Biochemist: A glutamate on a helix of the target stands out at this site, with the antibody's heavy-chain loops gathered around it. The target is a chemoreceptor zinc-binding domain-containing protein from Thiomonas, and the binder is an Fv, numbered sequentially along each chain.

Target: MELNFFSATNAHKAWKKRLHDCVSGACSTLDPDTIALDNRCDLGKWLYRILESRPALSTDTQRLFTRLFEEHAAFHRVAADVARQALANQRQEALQQLQGGGEYARISNQVIGTLGELYLKRREFGMD

Starting Fv: VH: QITLKESGPTLVKPTQTLTLTCTVSGFSLTDFAVHWIRQPPGKALEWLGVIYYIGIARYNAAFMSRLTITKDNSKNQVVLTMNNMDPVDTATYYCARLGDEGEQFAYWGQGTLVTVSS VL: DIQMTQSPSSLSASVGDRVTITCKASQDISDDLAWYQQKPGKAPKLLIYDASNRYTGVPDRFSGSGYGTDFTFTISSLQPEDIATYFCQQNFLGIATFGQGTKLEIK

The predicted pose of the binder on its target:
Amino acid sequence: MELNFFSATNAHKAWKKRLHDCVSGACSTLDPDTIALDNRCDLGKWLYRILESRPALSTDTQRLFTRLFEEHAAFHRVAADVARQALANQRQEALQQLQGGGEYARISNQVIGTLGELYLKRREFGMD
Amino acid sequence: QITLKESGPTLVKPTQTLTLTCTVSGFSLTDFAVHWIRQPPGKALEWLGVIYYIGIARYNAAFMSRLTITKDNSKNQVVLTMNNMDPVDTATYYCARLGDEGEQFAYWGQGTLVTVSS
Amino acid sequence: DIQMTQSPSSLSASVGDRVTITCKASQDISDDLAWYQQKPGKAPKLLIYDASNRYTGVPDRFSGSGYGTDFTFTISSLQPEDIATYFCQQNFLGIATFGQGTKLEIK
Repeated sequence: MELNFFSATNAHKAWKKRLHDCVSGACSTLDPDTIALDNRCDLGKWLYRILESRPALSTDTQRLFTRLFEEHAAFHRVAADVARQALANQRQEALQQLQGGGEYARISNQVIGTLGELYLKRREFGMD
Repeated sequence: QITLKESGPTLVKPTQTLTLTCTVSGFSLTDFAVHWIRQPPGKALEWLGVIYYIGIARYNAAFMSRLTITKDNSKNQVVLTMNNMDPVDTATYYCARLGDEGEQFAYWGQGTLVTVSS
Repeated sequence: DIQMTQSPSSLSASVGDRVTITCKASQDISDDLAWYQQKPGKAPKLLIYDASNRYTGVPDRFSGSGYGTDFTFTISSLQPEDIATYFCQQNFLGIATFGQGTKLEIK
């Protein structure tokens, strides 16, 4: 299974708006327990499939892959925490995480950055 | 030739801890994940969990409170530990690996029957 | 969790018959479905992966089809050695879930 790096990046960028809408009361149905699962999105499915058998990766690419896996899991945990705060009417706490310097903003930027670095190494995964 | 072989006790008393070892050959644990799957007599297979090549384990939610999977890459061994065994845990336990191209479970051990009774 | 409902639970057929077994997933799993054969006292044997691809060494009489939630496994001309239990397995979310199986007997 190939990963569409641009779709994965855009899907993760879109989470900020979804969480911000939830904090502002425009939340339709968010389930924090489902959000916390790092294996349900396309990026997560790809990461866990690659973990089944090690591809022939350079040391630098293996390091990026491991970093992305850890950052992506943390992203889902932090996104779930924001959703829990929003559903519990803890709006100030949730907005603090979403703002620049907040924990959500930090981990979101890390995932997107690492995903971009890995895209430059995509041929090691058999991608053009 | 790729092989997996389960070993460990065949009889365990209720409340005891089960430890099973999967010994692999023909591939490296630094290259492939290994899964644990069980089959109660006459019932469907149940996936228990996996240990990935980088050493991270994941578990079926139904078992994660009492299940640990570890490995020793140099010994070619993957170890399943399951606490607080109960008679309903009586099953044949398998270790398995995906095919080289990511085909589903293409390689299985022969399985070992574990009976939990007092 | 994704539930796999397999039918029929048992099936009796004659040598040369076309045999069809179905699996239904509780939600869309794309083509992430496999079919296995298991003989008594033996580990399962992979027959079909990604819904329709035969694994290496699997005879042409075995085939699979489907996408989304409804999947079909077919033996085009039943042979005596095909007595076994057949079951599906999904891995869509990285957690394997198995069907209950179809016990196939020869008349």

Structural biologist: That glutamate is target E52. The structures and binding changes we discuss all come from a model's assessment of each variant, and none is measured.

Biochemist: Each step modifies the parent, the best design so far. What happens with heavy R58->V?

Structural biologist: This CDR-H2 arginine lies against target Y48 and hydrogen-bonds to it. The swap is predicted to be strongly deleterious. No reliable pose emerges, but valine presumably lacks both the reach and the polar tip for that contact.

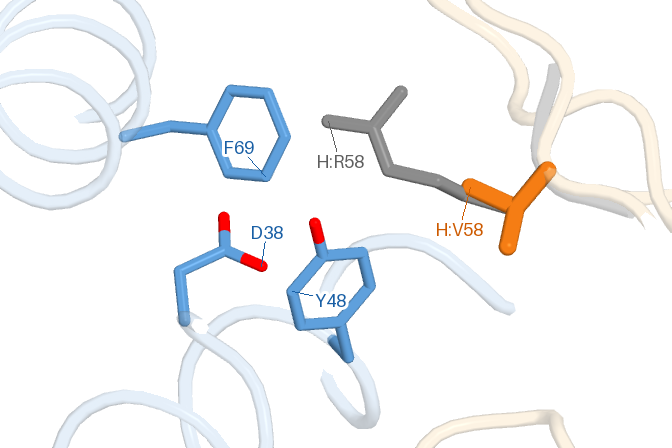
Heavy R58->V is overlaid on the parent's pose, with the old side chain gray, the new one orange, and target D38, Y48 and F69 blue. These views use one predicted model apiece and draw its polar contacts as dashes; the text goes by what most predictions agree on, which may be fewer bonds.

Biochemist: And heavy R58->W, facing the same tyrosine?

Structural biologist: That is expected to reduce affinity sharply too, and its placement is uncertain. Bulk alone seems a poor substitute for a flexible, charged side chain.

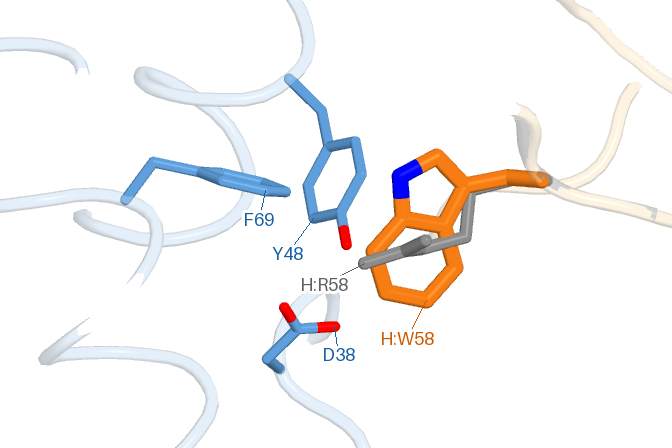
Heavy R58->W is laid onto the parent's pose beside target D38, Y48 and F69.

Biochemist: What about heavy D31->S in CDR-H1?

Structural biologist: The aspartate meets target R54 through a salt bridge and a hydrogen bond between backbones. Serine is computed to be unfavorable. The model leaves its contacts unresolved, though losing the charge pair is a plausible cost.

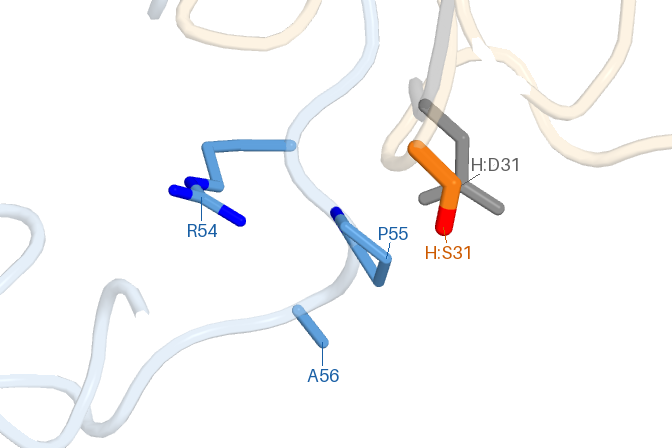
Heavy D31->S appears with target R54, P55 and A56.

Biochemist: In the same loop, how does heavy A33->S fare?

Structural biologist: The alanine rests against target E52, and their backbones share a hydrogen bond. A large drop in affinity is expected. Without a dependable pose I can only infer that even an added hydroxyl is hard to accommodate there.

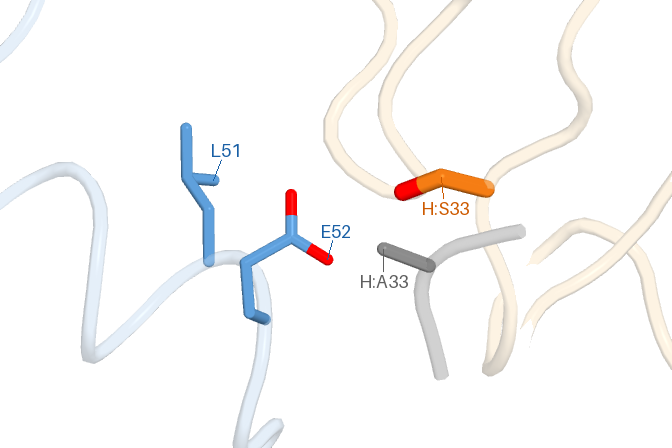
Heavy A33->S is shown beside target L51 and E52.

Biochemist: And heavy I54->L?

Structural biologist: This CDR-H2 isoleucine touches target L51. The swap is computed to be highly unfavorable, with no trustworthy arrangement to inspect. Since both residues are hydrophobic and equal in size, the position of the branch may matter.

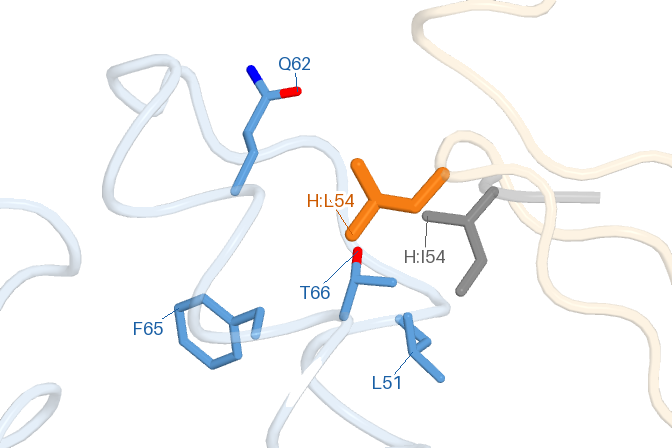
Heavy I54->L is drawn with target L51, Q62, F65 and T66.

Biochemist: What does heavy A33->F do where alanine meets target E52?

Structural biologist: It is predicted to be severely deleterious. The new contacts are unclear, but a ring would probably crowd the close approach of the backbones.

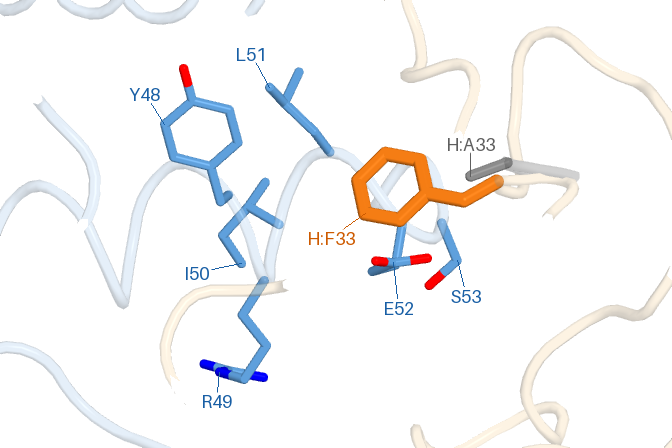
Heavy A33->F is superimposed on the parent's pose near target Y48, L51 and E52.

Biochemist: Next door, what about heavy F32->Y?

Structural biologist: The phenylalanine leans on target S53. Tyrosine is expected to reduce affinity. The variant has no settled pose, and the parent's contacts don't explain why the hydroxyl hurts.

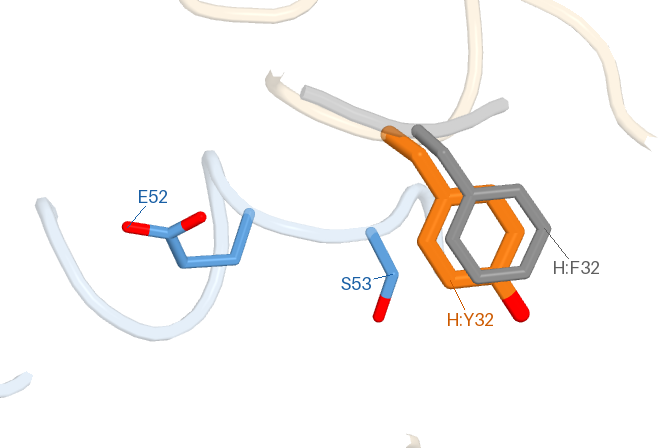
Heavy F32->Y is overlaid on the parent's pose with target E52 and S53.

Biochemist: How about heavy Y52->R in CDR-H2?

Structural biologist: That tyrosine lies across target Y48, L51 and E52. Arginine is computed to be very unfavorable and cannot be placed with confidence. A positive charge near the glutamate apparently cannot replace the ring's packing.

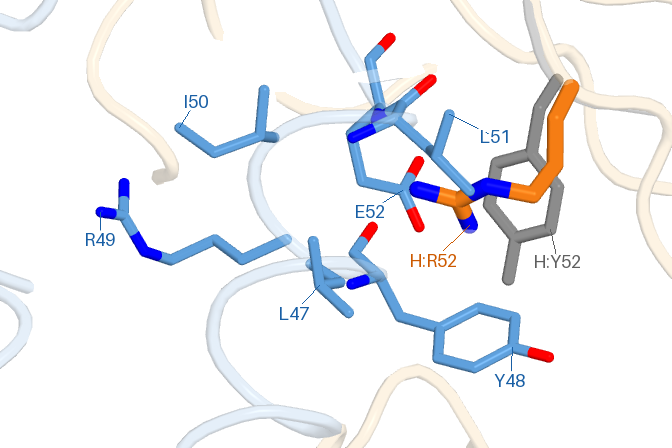
Heavy Y52->R is laid onto the parent's pose near target Y48, L51 and E52.

Biochemist: And heavy Y52->V, against that same patch?

Structural biologist: This is also predicted to be strongly deleterious. The geometry is uncertain, but together these swaps suggest that the patch needs a broad aromatic face.

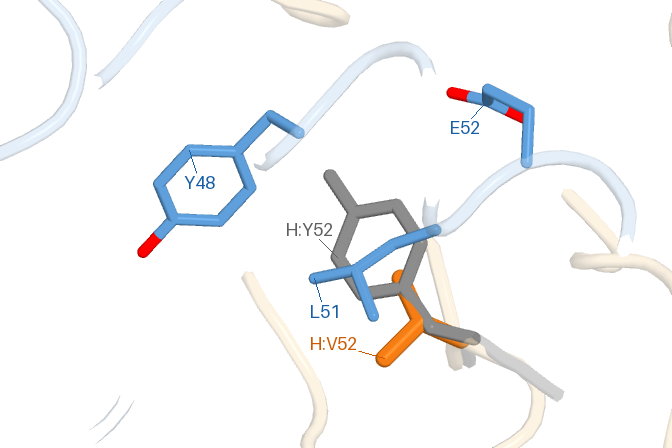
Heavy Y52->V is superimposed on the parent's pose beside target Y48, L51 and E52.

Biochemist: Back at the alanine touching target E52, what about heavy A33->Y?

Structural biologist: It is expected to reduce affinity greatly, again without a credible pose. Serine, phenylalanine and tyrosine are all larger than alanine, so limited room would explain each result.

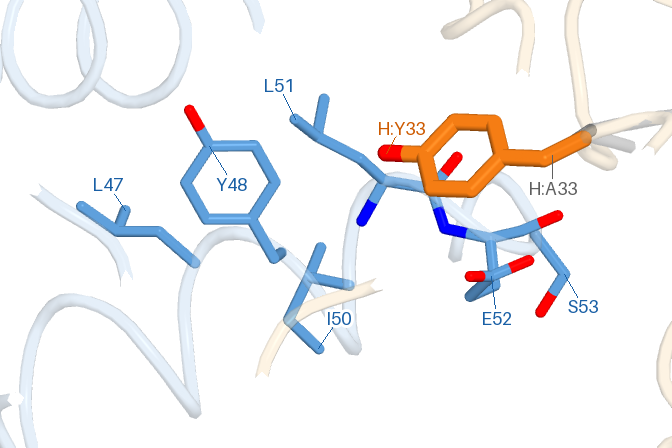
Heavy A33->Y is overlaid on the parent's pose among target Y48, L51, E52 and S53.

Biochemist: What happens with heavy Y53->W?

Structural biologist: This CDR-H2 tyrosine contacts target L51, S53, R54 and P55, and hydrogen-bonds to target Q62. The swap is expected to enhance affinity greatly, and the variant becomes the parent. Tryptophan hydrogen-bonds to the backbone of target I50 and L51 while nestling against L51, S53, R54, Q62 and F65. Its indole offers a wide surface and an NH donor, which probably suits a pocket combining hydrophobic side chains with backbone carbonyls. Meanwhile, heavy R58 stops packing against target Y48 but keeps its hydrogen bond.

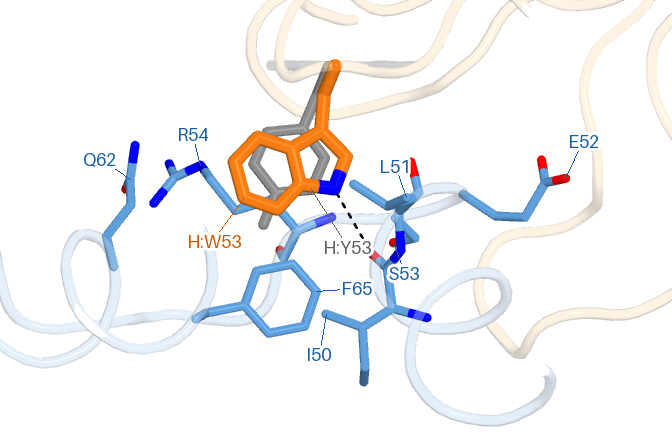
Heavy Y53->W is shown with target I50, L51, R54, Q62 and F65.

Biochemist: From that parent, what does heavy W53->F do in the same pocket?

Structural biologist: Phenylalanine is computed to be highly unfavorable. Its contacts are unresolved, but it is smaller and cannot donate a hydrogen bond as tryptophan and tyrosine can. Either difference could contribute.

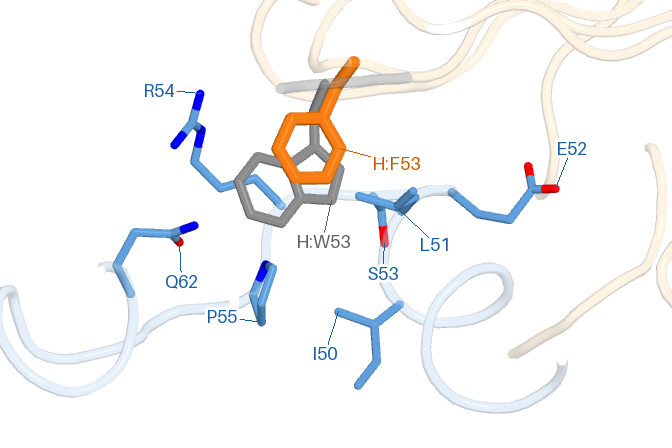
Heavy W53->F appears with target I50, L51, R54 and Q62.

Biochemist: And heavy R58->I?

Structural biologist: The parent's arginine still hydrogen-bonds to target Y48. Isoleucine is predicted to be strongly deleterious and yields no reliable complex. Like valine and tryptophan, it removes the long reach and charged tip together, so either may be what this position needs.

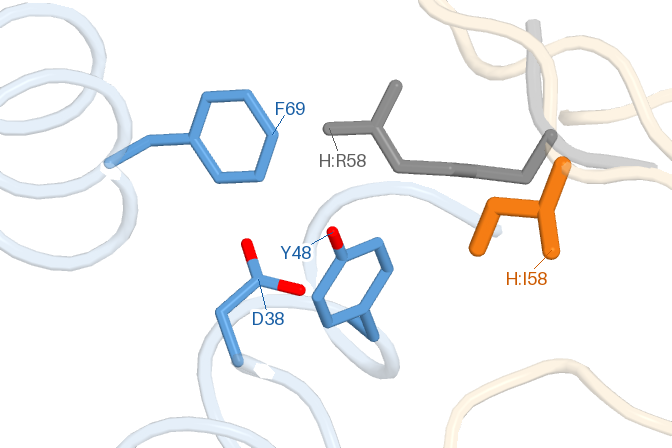
Heavy R58->I is laid onto the parent's pose near target D38, Y48 and F69.

Biochemist: What about light L93->D in CDR-L3?

Structural biologist: The leucine sits against target R40, and its backbone hydrogen-bonds to target N39. The swap is predicted to be neutral, so the parent stays. Aspartate only grazes target L37 and N39. Elsewhere, light D32 gains a salt bridge to target R40, and backbone hydrogen bonds form from light F92 to target N39 and from heavy D100 to target R49. These may offset the lost contacts.

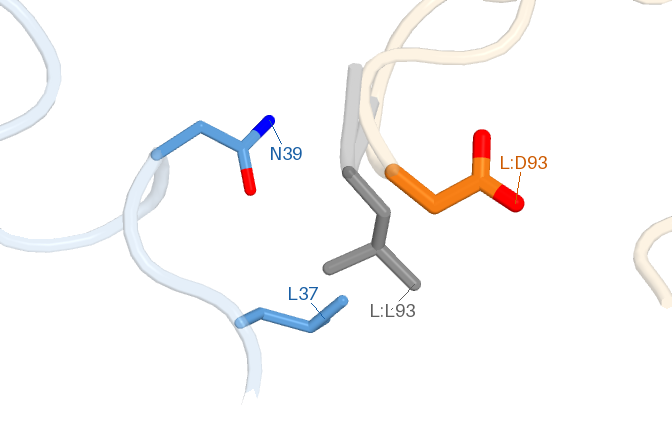
Light L93->D is shown with target L37 and N39, with the parent laid onto the new pose.

Biochemist: And light L93->Y, replacing that same leucine by target N39 and R40?

Structural biologist: It is predicted to be beneficial and is carried forward. Tyrosine keeps the backbone bond to target N39 and lies against target M1 and K45, while heavy R58 gains contact with target F69. Target R54 loses its salt bridge to heavy D31 and a hydrogen bond to the backbone of heavy T30. The ring's packing against the long methionine and lysine side chains may help outweigh those losses.

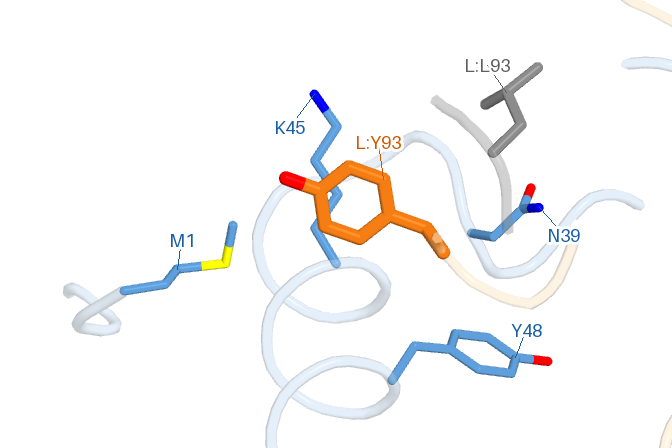
Light L93->Y is shown with target M1, N39, K45 and Y48, with the parent laid onto the new pose.

Biochemist: What does light G94->F do?

Structural biologist: The glycine only brushes target Y48. Phenylalanine is expected to leave affinity about unchanged and is not kept. It settles against target K45, Y48 and R49, and heavy T30 and D31 regain their lost interactions with target R54. The contacts don't explain why no benefit follows.

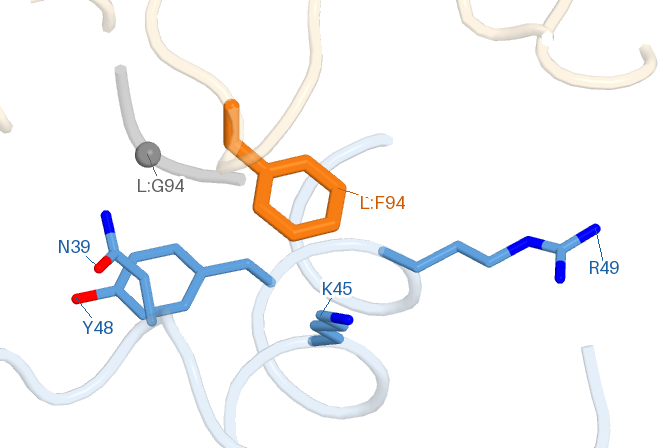
Light G94->F is drawn with target N39, K45, Y48 and R49.

Biochemist: Which design comes out best overall?

Structural biologist: The one carrying heavy Y53->W + light L93->Y. It is computed to be far more favorable than the start, with moderate confidence in its interface.

Final Fv: VH: QITLKESGPTLVKPTQTLTLTCTVSGFSLTDFAVHWIRQPPGKALEWLGVIYWIGIARYNAAFMSRLTITKDNSKNQVVLTMNNMDPVDTATYYCARLGDEGEQFAYWGQGTLVTVSS VL: DIQMTQSPSSLSASVGDRVTITCKASQDISDDLAWYQQKPGKAPKLLIYDASNRYTGVPDRFSGSGYGTDFTFTISSLQPEDIATYFCQQNFYGIATFGQGTKLEIK

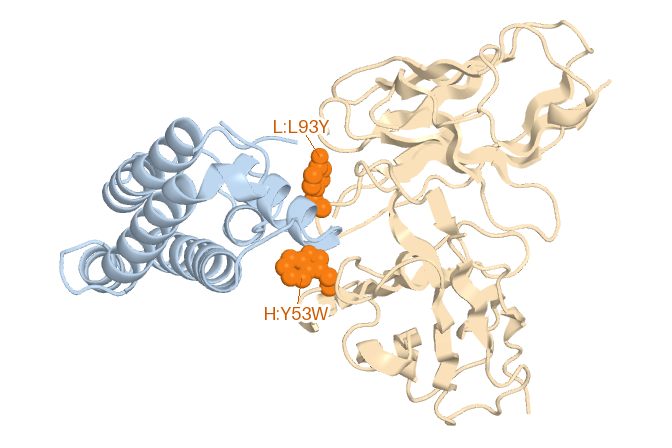
The whole final complex shows the target in pale blue and the binder in pale orange, with side chains that differ from the start as orange spheres.

Biochemist: So what does this target want from a binder?

Structural biologist: The predictions favor heavy-chain loops fitted closely around target Y48 through R54. Heavy A33 stays small and pairs with the backbone of target E52, which heavy H35 and L98 also contact. Heavy Y52 supplies an aromatic face, heavy W53 a large ring with a hydrogen-bond donor, and heavy I54 a beta-branched hydrophobe against target L51. Heavy R58 is preferred as a long, charged residue near target Y48 and F69. Heavy D31 is favored over serine in the starting design, although its salt bridge is absent from the final model. On the light chain, the predictions favor Y93 against target M1 and K45.

They argue against enlarging heavy A33, adding a hydroxyl to heavy F32, removing the ring of heavy Y52, trimming heavy W53 to phenylalanine, moving the branch of heavy I54, or making heavy R58 hydrophobic. Extra contact alone, as with light F94, need not improve predicted affinity.